# Fitting a helical minibinder to a Nocardia type VII secretion target

The starting design is a 75-residue minibinder with three helices, set against a largely helical protein from Nocardia, a type VII secretion target.

Target sequence: MAEELKVEPDDLDAFAGTVQELGKDAEAAKSYANKWLDISSGEARIYAHVKGIADQVKKNLDANYGKLALLADSAATELVATAEMYRTTDSGTARQLDMTYVDGQK

Starting binder: MSEDEKELEKKLKSASSPSEKFRILKKPLSSFLKSKVKTLIKKFKKIKSKPKSKALKRAEKRLDKISEAVEEMSA

Predicted complex (target, then binder):
């Protein structure tokens, strides 16, 4: 008698939704910061070296918050796929599928 | 009315440079996202799995990477 795997697909879906919201929160934080860091084109012409500094700050911000958003979106996508796998499979078969689970499943 | 948001915007309005504005924004935004990550981890621990799913173990590693990314924002 193989040990049965009991994972509720609805719990995975709910958690994936929460992870997706984190990604949206990261994008919102990025957008909010960019709103305050924007310099008009008129000001940029007058303060060219200031624009260079602002561009570097925006690049660092985009990289940091963008990385978080991508990590969250990737995790949420994987969890949704996992939930669908368990939803279409009984608990005994789900145990076998989970034993072969690897990164980048289809 | 959020008092923290009003204080943040007051500081941002008085900031004279993009670099100063970023320093003002960095900690509140990273703290906000750190709080969200802590809540996410607490919710993750409530997911029932018997036996422990390999997919959930991998999700835990992804949460560790998410937590690391948020900590890098504070640096």
């Amino acid at each position: 008698m193989a040990e049965e795997l009991k994972v509720e697909p609805d719990d995975l879906d709910a958690f994936a939704g929460t992870v997706q919201e984190l990604g949206k929160d990261a994008e919102a934080a990025k957008s909010y910061a960019n709103k305050w860091l924007d310099i008009s084109s008129g000001e940029a012409r007058i303060y060219a070296h200031v624009k260079g500094i602002a561009d570097q700050v925006k690049k660092n911000l985009d990289a940091n918050y963008g990385k978080l958003a991508l990590l969250a979106d990737s995790a949420a996508t994987e969890l949704v796929a996992t939930a669908e796998m368990y939803r279409t499979t009984d608990s005994g078969t789900a145990r076998q599928l989970d034993m072969t689970y690897v990164d980048g499943q289809k | 009315m959020s008092e923290d948001e009003k204080e943040l915007e007051k500081k941002l309005k008085s900031a004279s440079s993009p670099s100063e504005k970023f320093r003002i924004l960095k900690k509140p935004l990273s703290s906000f996202l750190k709080s969200k990550v802590k809540t996410l981890i607490k919710k993750f621990k409530k997911i029932k799995s018997k036996p422990k799913s390999k997919a959930l173990k991998r999700a835990e590693k992804r949460l560790d990477k998410i937590s690391e990314a948020v900590e890098e924002m504070s640096a």

The binder's first helix sits against the target's W36. Its second runs along a mostly nonpolar strip, from the target's V50 past Y65 to F15. Its third makes both hydrophobic contacts and salt bridges, reaching the target's K67, E78 and D103.

All structures and effects here are computed, not measured, with each effect taken from a comparison of modelled interfaces. Mutations are always in the binder, and each variant is compared with the parent, the best design so far.

## Along the second and third helices

Q: What happens when L29A, R62K and E72D come together?

A: They are predicted to weaken binding greatly. In the parent, L29 rests on the target's A29 and Y65, R62 engages its S74, A75 and E78, and E72 pairs with its K67. Every replacement is shorter, so lost reach is plausible, but the variant has no reliable pose and no single mutation can be blamed.

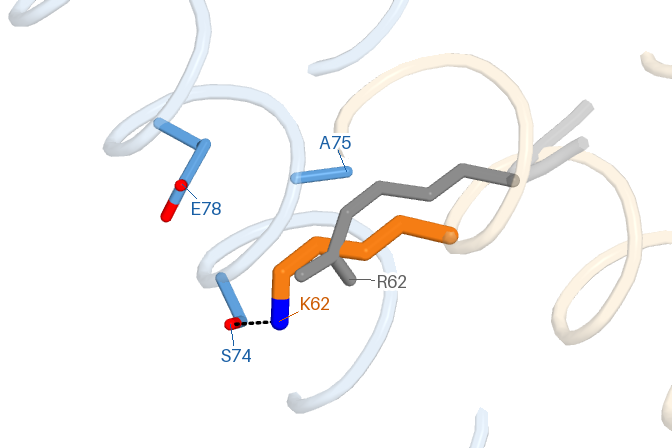
R62K near the target's S74, A75 and E78, with the old side chain gray, the new one orange and target residues blue. Only one of the repeated predictions is pictured each time, with dashes for its possible hydrogen bonds; the discussion ignores those that don't recur across predictions.

Q: What does L33R do?

A: The variant is far less likely to bind, by the model. The leucine nestles among the target's D25, A26, Y65 and L68. Arginine might pair with D25, but it probably puts charge into a mostly greasy site, and no dependable pose emerges.

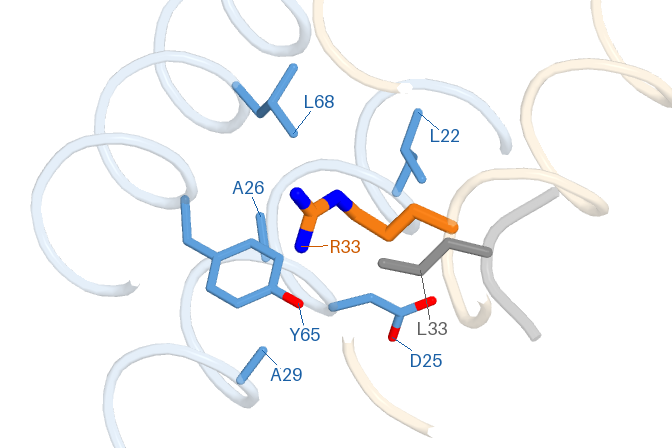
L33R among the target's L22, D25, A26, A29, Y65 and L68.

Q: How does L56E fare?

A: It is predicted to be highly deleterious. This third-helix leucine only grazes the target's L12, so its contacts do not explain the result. The variant cannot be placed with confidence; perhaps glutamate disturbs the binder's own packing.

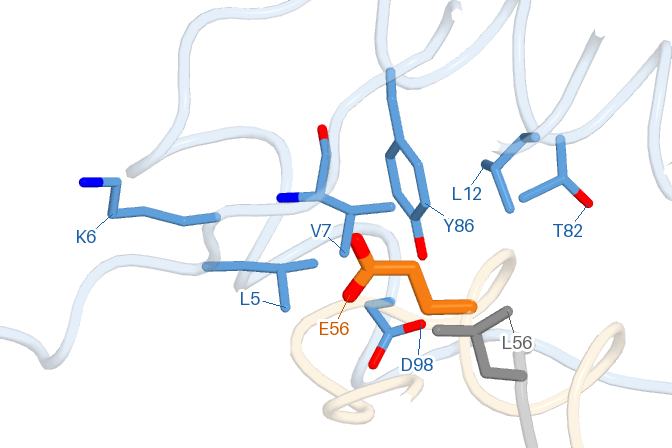
L56E laid onto the parent's pose, near the target's V7, L12 and Y86.

Q: What about E9I, S53K and R58K?

A: Together they are predicted to impair binding severely, and the pose becomes uncertain. In the parent, E9 hydrogen-bonds to the target's Y32, S53 does so to its Y86, and R58 forms salt bridges with its E78 and D103. Isoleucine cannot make the first bond and the lysines may not reproduce the others, though the effects cannot be separated.

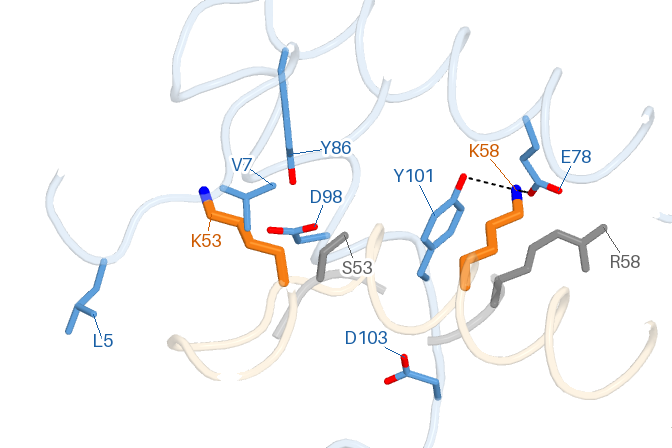
R58K and S53K near the target's L5, E78, Y86 and D103.

Q: And R58K with L40Q and L63F?

A: This set is predicted to diminish binding sharply, leaving no trustworthy pose. The parent's L40 covers the target's F15, T18 and V19, and its L63 also meets F15. A polar glutamine or bulky phenylalanine could upset that patch, and R58's salt bridges are again at stake.

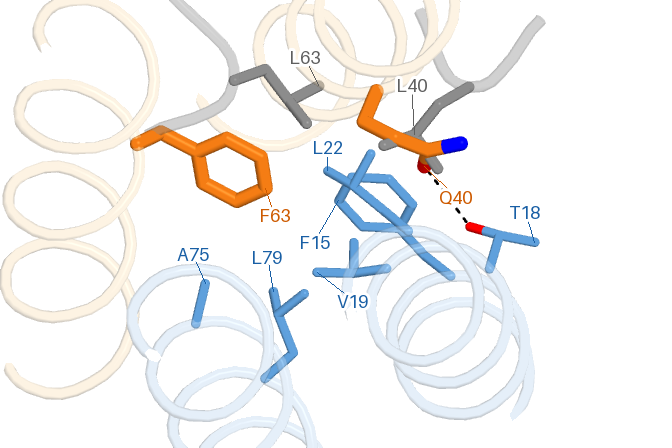
L40Q and L63F around the target's F15, T18, V19 and L22.

## Around the target's Y32 and W36

Q: What follows from L25F?

A: The mutation is predicted to weaken binding substantially. The second-helix leucine lies against the target's Y32 and A33. A rigid ring may not fit between the helices here, although there is no firm pose to check.

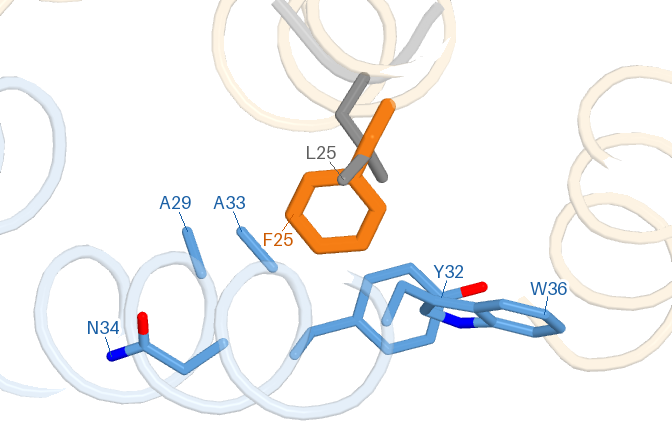
L25F laid onto the parent's pose, beside the target's Y32, A33 and W36.

Q: How does L12F compare with the parent?

A: It is less likely to bind, by the model. This first-helix leucine leans on the target's W36. Aromatic rings can stack, but the variant's placement is uncertain, hinting that leucine's shape suits the spot better.

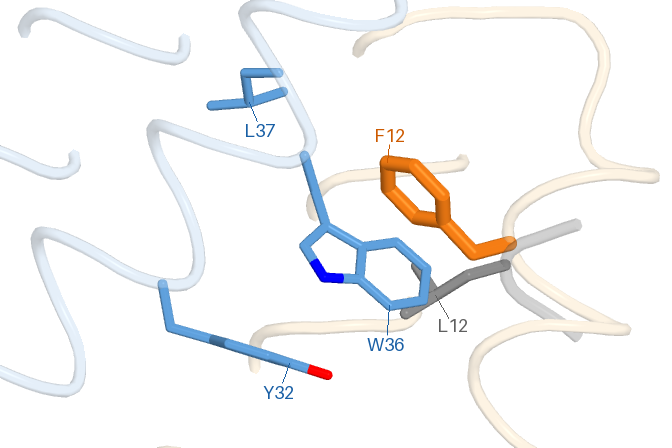
L12F near the target's Y32, W36 and L37.

Q: What is the effect of L29M?

A: It is predicted to be strongly deleterious, with no convincing pose. Methionine is hydrophobic too, but longer and more flexible, and may not reproduce leucine's compact fit against the target's A29 and Y65.

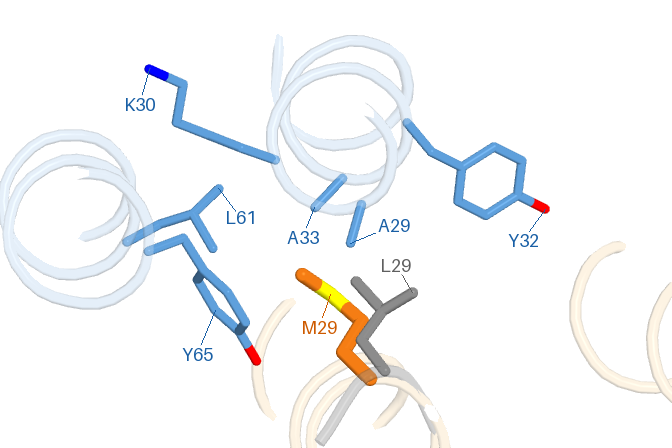
L29M among the target's A29, Y32, L61 and Y65.

Q: And L29R at the same position?

A: Arginine is predicted to impair binding heavily, and again the pose is unresolved. It brings length and charge to the contact with the target's A29 and Y65. Since uncharged methionine also fares badly, shape probably matters as well as polarity.

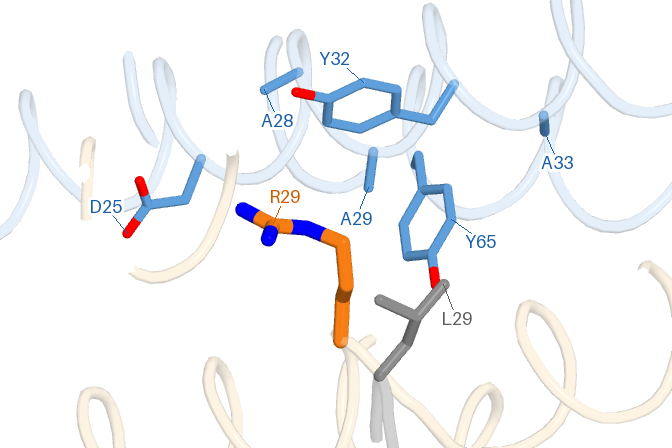
L29R near the target's D25, A29, Y32 and Y65.

Q: What do E9W, S49I and K50V do together?

A: They make the design much less likely to bind, by the model. Tryptophan replaces the glutamate that bonds to the target's Y32. At the end of the second helix, S49 skims the target's L5, K6 and V7, while K50 shares a backbone hydrogen bond with K6. Branched replacements could distort that turn, but without a settled pose the cause stays open.

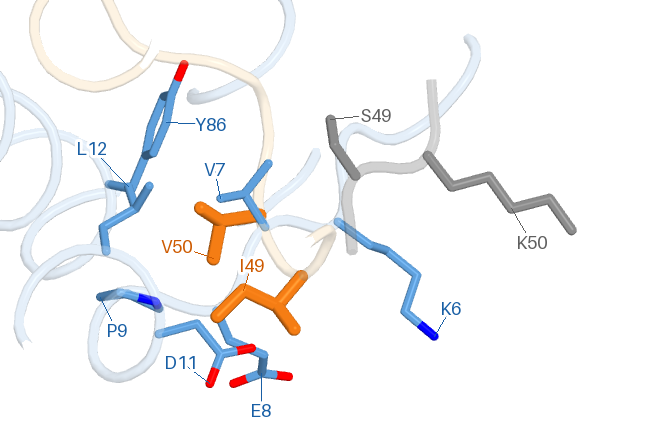
S49I and K50V laid onto the parent's pose, near the target's K6, V7 and D11.

Q: How does L12I turn out?

A: The swap is predicted to diminish binding. Isoleucine still touches the target's W36; elsewhere, the binder's I66 picks up the target's A72 and its P51 loses the target's E3. These shifts explain little, but alongside L12F they suggest that hydrophobicity alone is not enough.

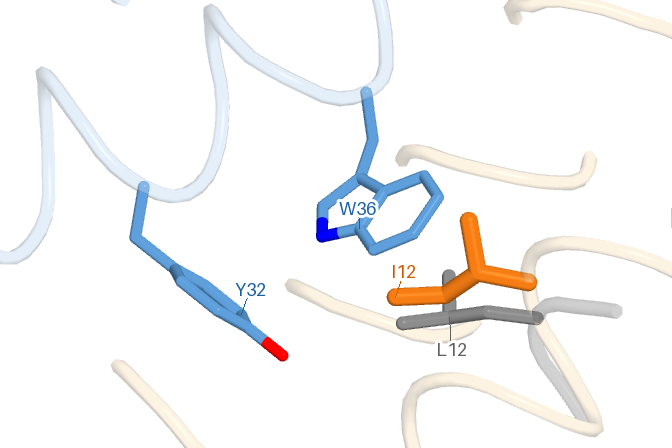
L12I beside the target's Y32 and W36.

## The two ends of the interface

Q: What comes of combining L12F, P18M and A55G?

A: The combination is predicted to weaken binding markedly and gives no reliable pose. In the parent, L12 meets the target's W36, P18 its V50 and A54, and A55 its D98 and Y101. L12F is already unfavorable alone and glycine can loosen a helix, so this says little about methionine at position 18.

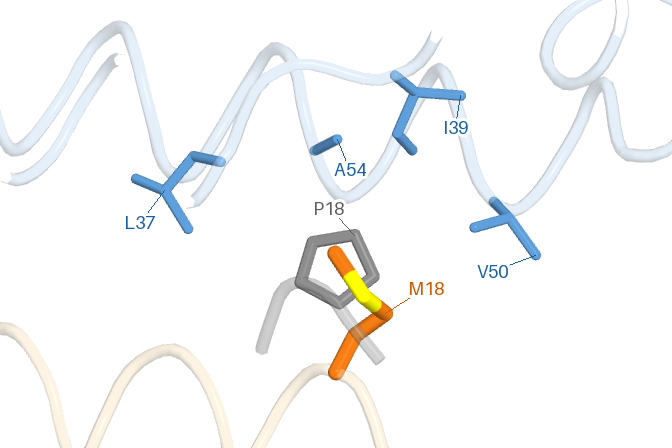
P18M laid onto the parent's pose, near the target's L37, I39, V50 and A54.

Q: What does A55I change?

A: It is predicted to impair binding. Isoleucine keeps the backbone hydrogen bond to the target's D98 and touches T82 and D98 in place of Y101. The binder's I47 gains the target's D11, but its K50 loses the bond to K6 and its P51 leaves E3 and L5. The added bulk may displace the nearby loop.

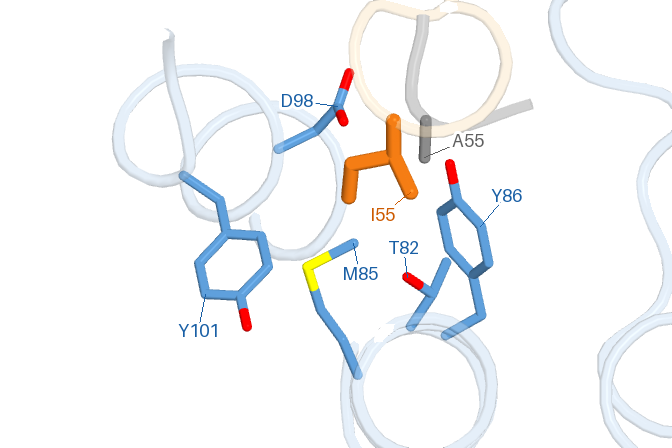
A55I among the target's T82, Y86, D98 and Y101.

Q: What happens with S30D, S49P and P51L?

A: The trio is predicted to strengthen binding, and this variant becomes the parent. Where S30 only brushed the target's Y65, aspartate hydrogen-bonds to it. P49 makes no lasting contact, and L51 lightly touches the target's V7 and L12 where proline met E3, L5 and R95.

The binder's K50 trades its backbone bond with the target's K6 for a salt bridge with D11. Its K52 and L25 gain the target's V7 and L37, respectively, while its M73 loses L68. Moving the proline may reshape the loop, but no mutation can be credited alone.

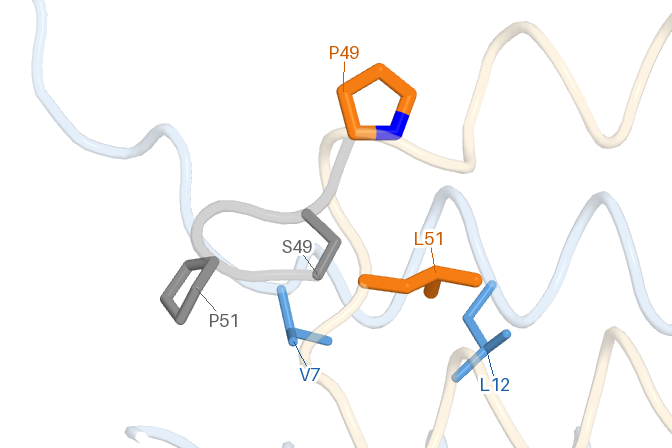
P51L and S49P near the target's V7 and L12, with the old binder laid onto the new pose.

Q: What does P18I do in this parent?

A: It is predicted to boost binding and is carried forward. At the start of the second helix, proline touches the target's I39, V50 and A54. Isoleucine keeps these and reaches L37, probably filling the hydrophobic patch more completely, though the binder's K43 loses contact with the target's F15.

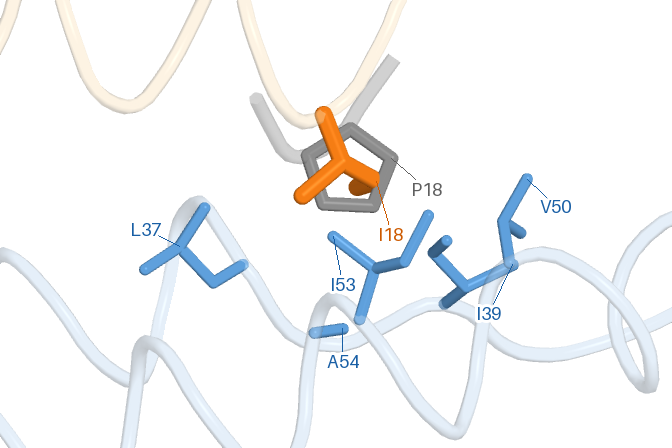
P18I among the target's L37, I39, V50, I53 and A54.

## The target's aromatic side chains

Q: How does L33F perform?

A: It is predicted to be deleterious. The ring keeps leucine's partners, including the target's Y65, and adds L22 and A29. The binder's K43 and M73 also regain the target's F15 and L68. However, the binder's D30 loses its hydrogen bond to Y65, and its V37 and I66 both lose L22. The ring seems to gain contacts by crowding out its neighbors.

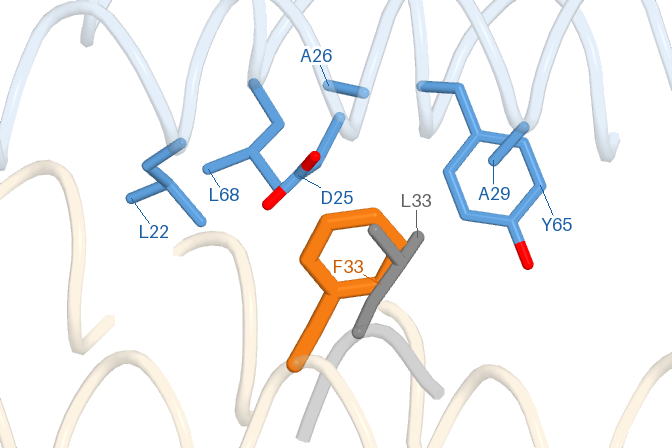
L33F among the target's L22, D25, A26, A29, Y65 and L68.

Q: What about E9D?

A: It is predicted to be neutral, and the parent stays. Aspartate preserves both the hydrogen bond to the target's Y32 and the contact with W36, so a shorter acid appears sufficient.

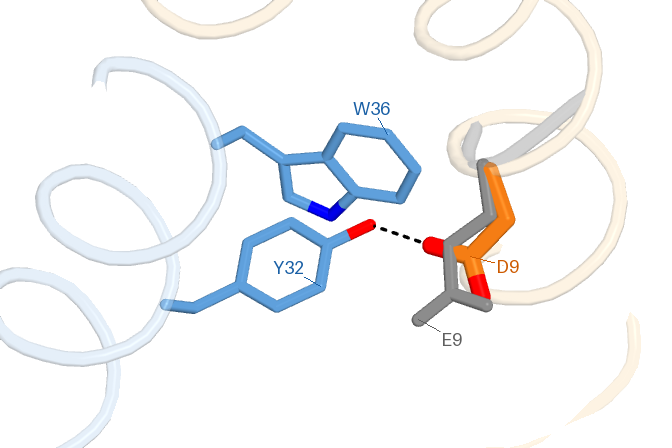
E9D beside the target's Y32 and W36, with the old binder laid onto the new pose.

## What this target wants

The best design carries P18I, S30D, S49P and P51L. By the model, it is far more likely to bind than the start, and its interface is confidently placed.

Final binder: MSEDEKELEKKLKSASSISEKFRILKKPLDSFLKSKVKTLIKKFKKIKPKLKSKALKRAEKRLDKISEAVEEMSA

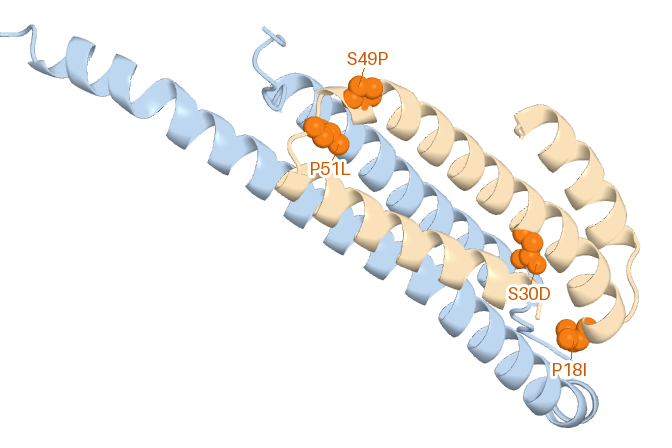
The final complex, with the target pale blue, the binder pale orange and side chains that differ from the start as orange spheres.

The predictions favor closely fitted aliphatic side chains: the binder's L12 against the target's W36, L25 against Y32 and A33, and L29 and L33 around Y65. They favor isoleucine over proline at binder position 18, facing the target's L37, I39, V50 and A54. The binder's L40 and L63 cover the target's F15, though they are changed only in combination.

Polar contacts flank this strip. Either acid at binder position 9 suits the target's Y32. The final model also pairs the binder's D30 with Y65, K36 with D25, K50 with D11, R58 and R62 with E78, and E72 with K67, without establishing their individual worth. D30, P49 and L51 are favored as a set.

The predictions argue against phenylalanine at binder positions 12, 25 and 33, arginine at 29 and 33, glutamate at 56 and isoleucine at 55. Even the mild swaps L12I and L29M are disfavored, so on this surface shape seems to count as much as hydrophobicity.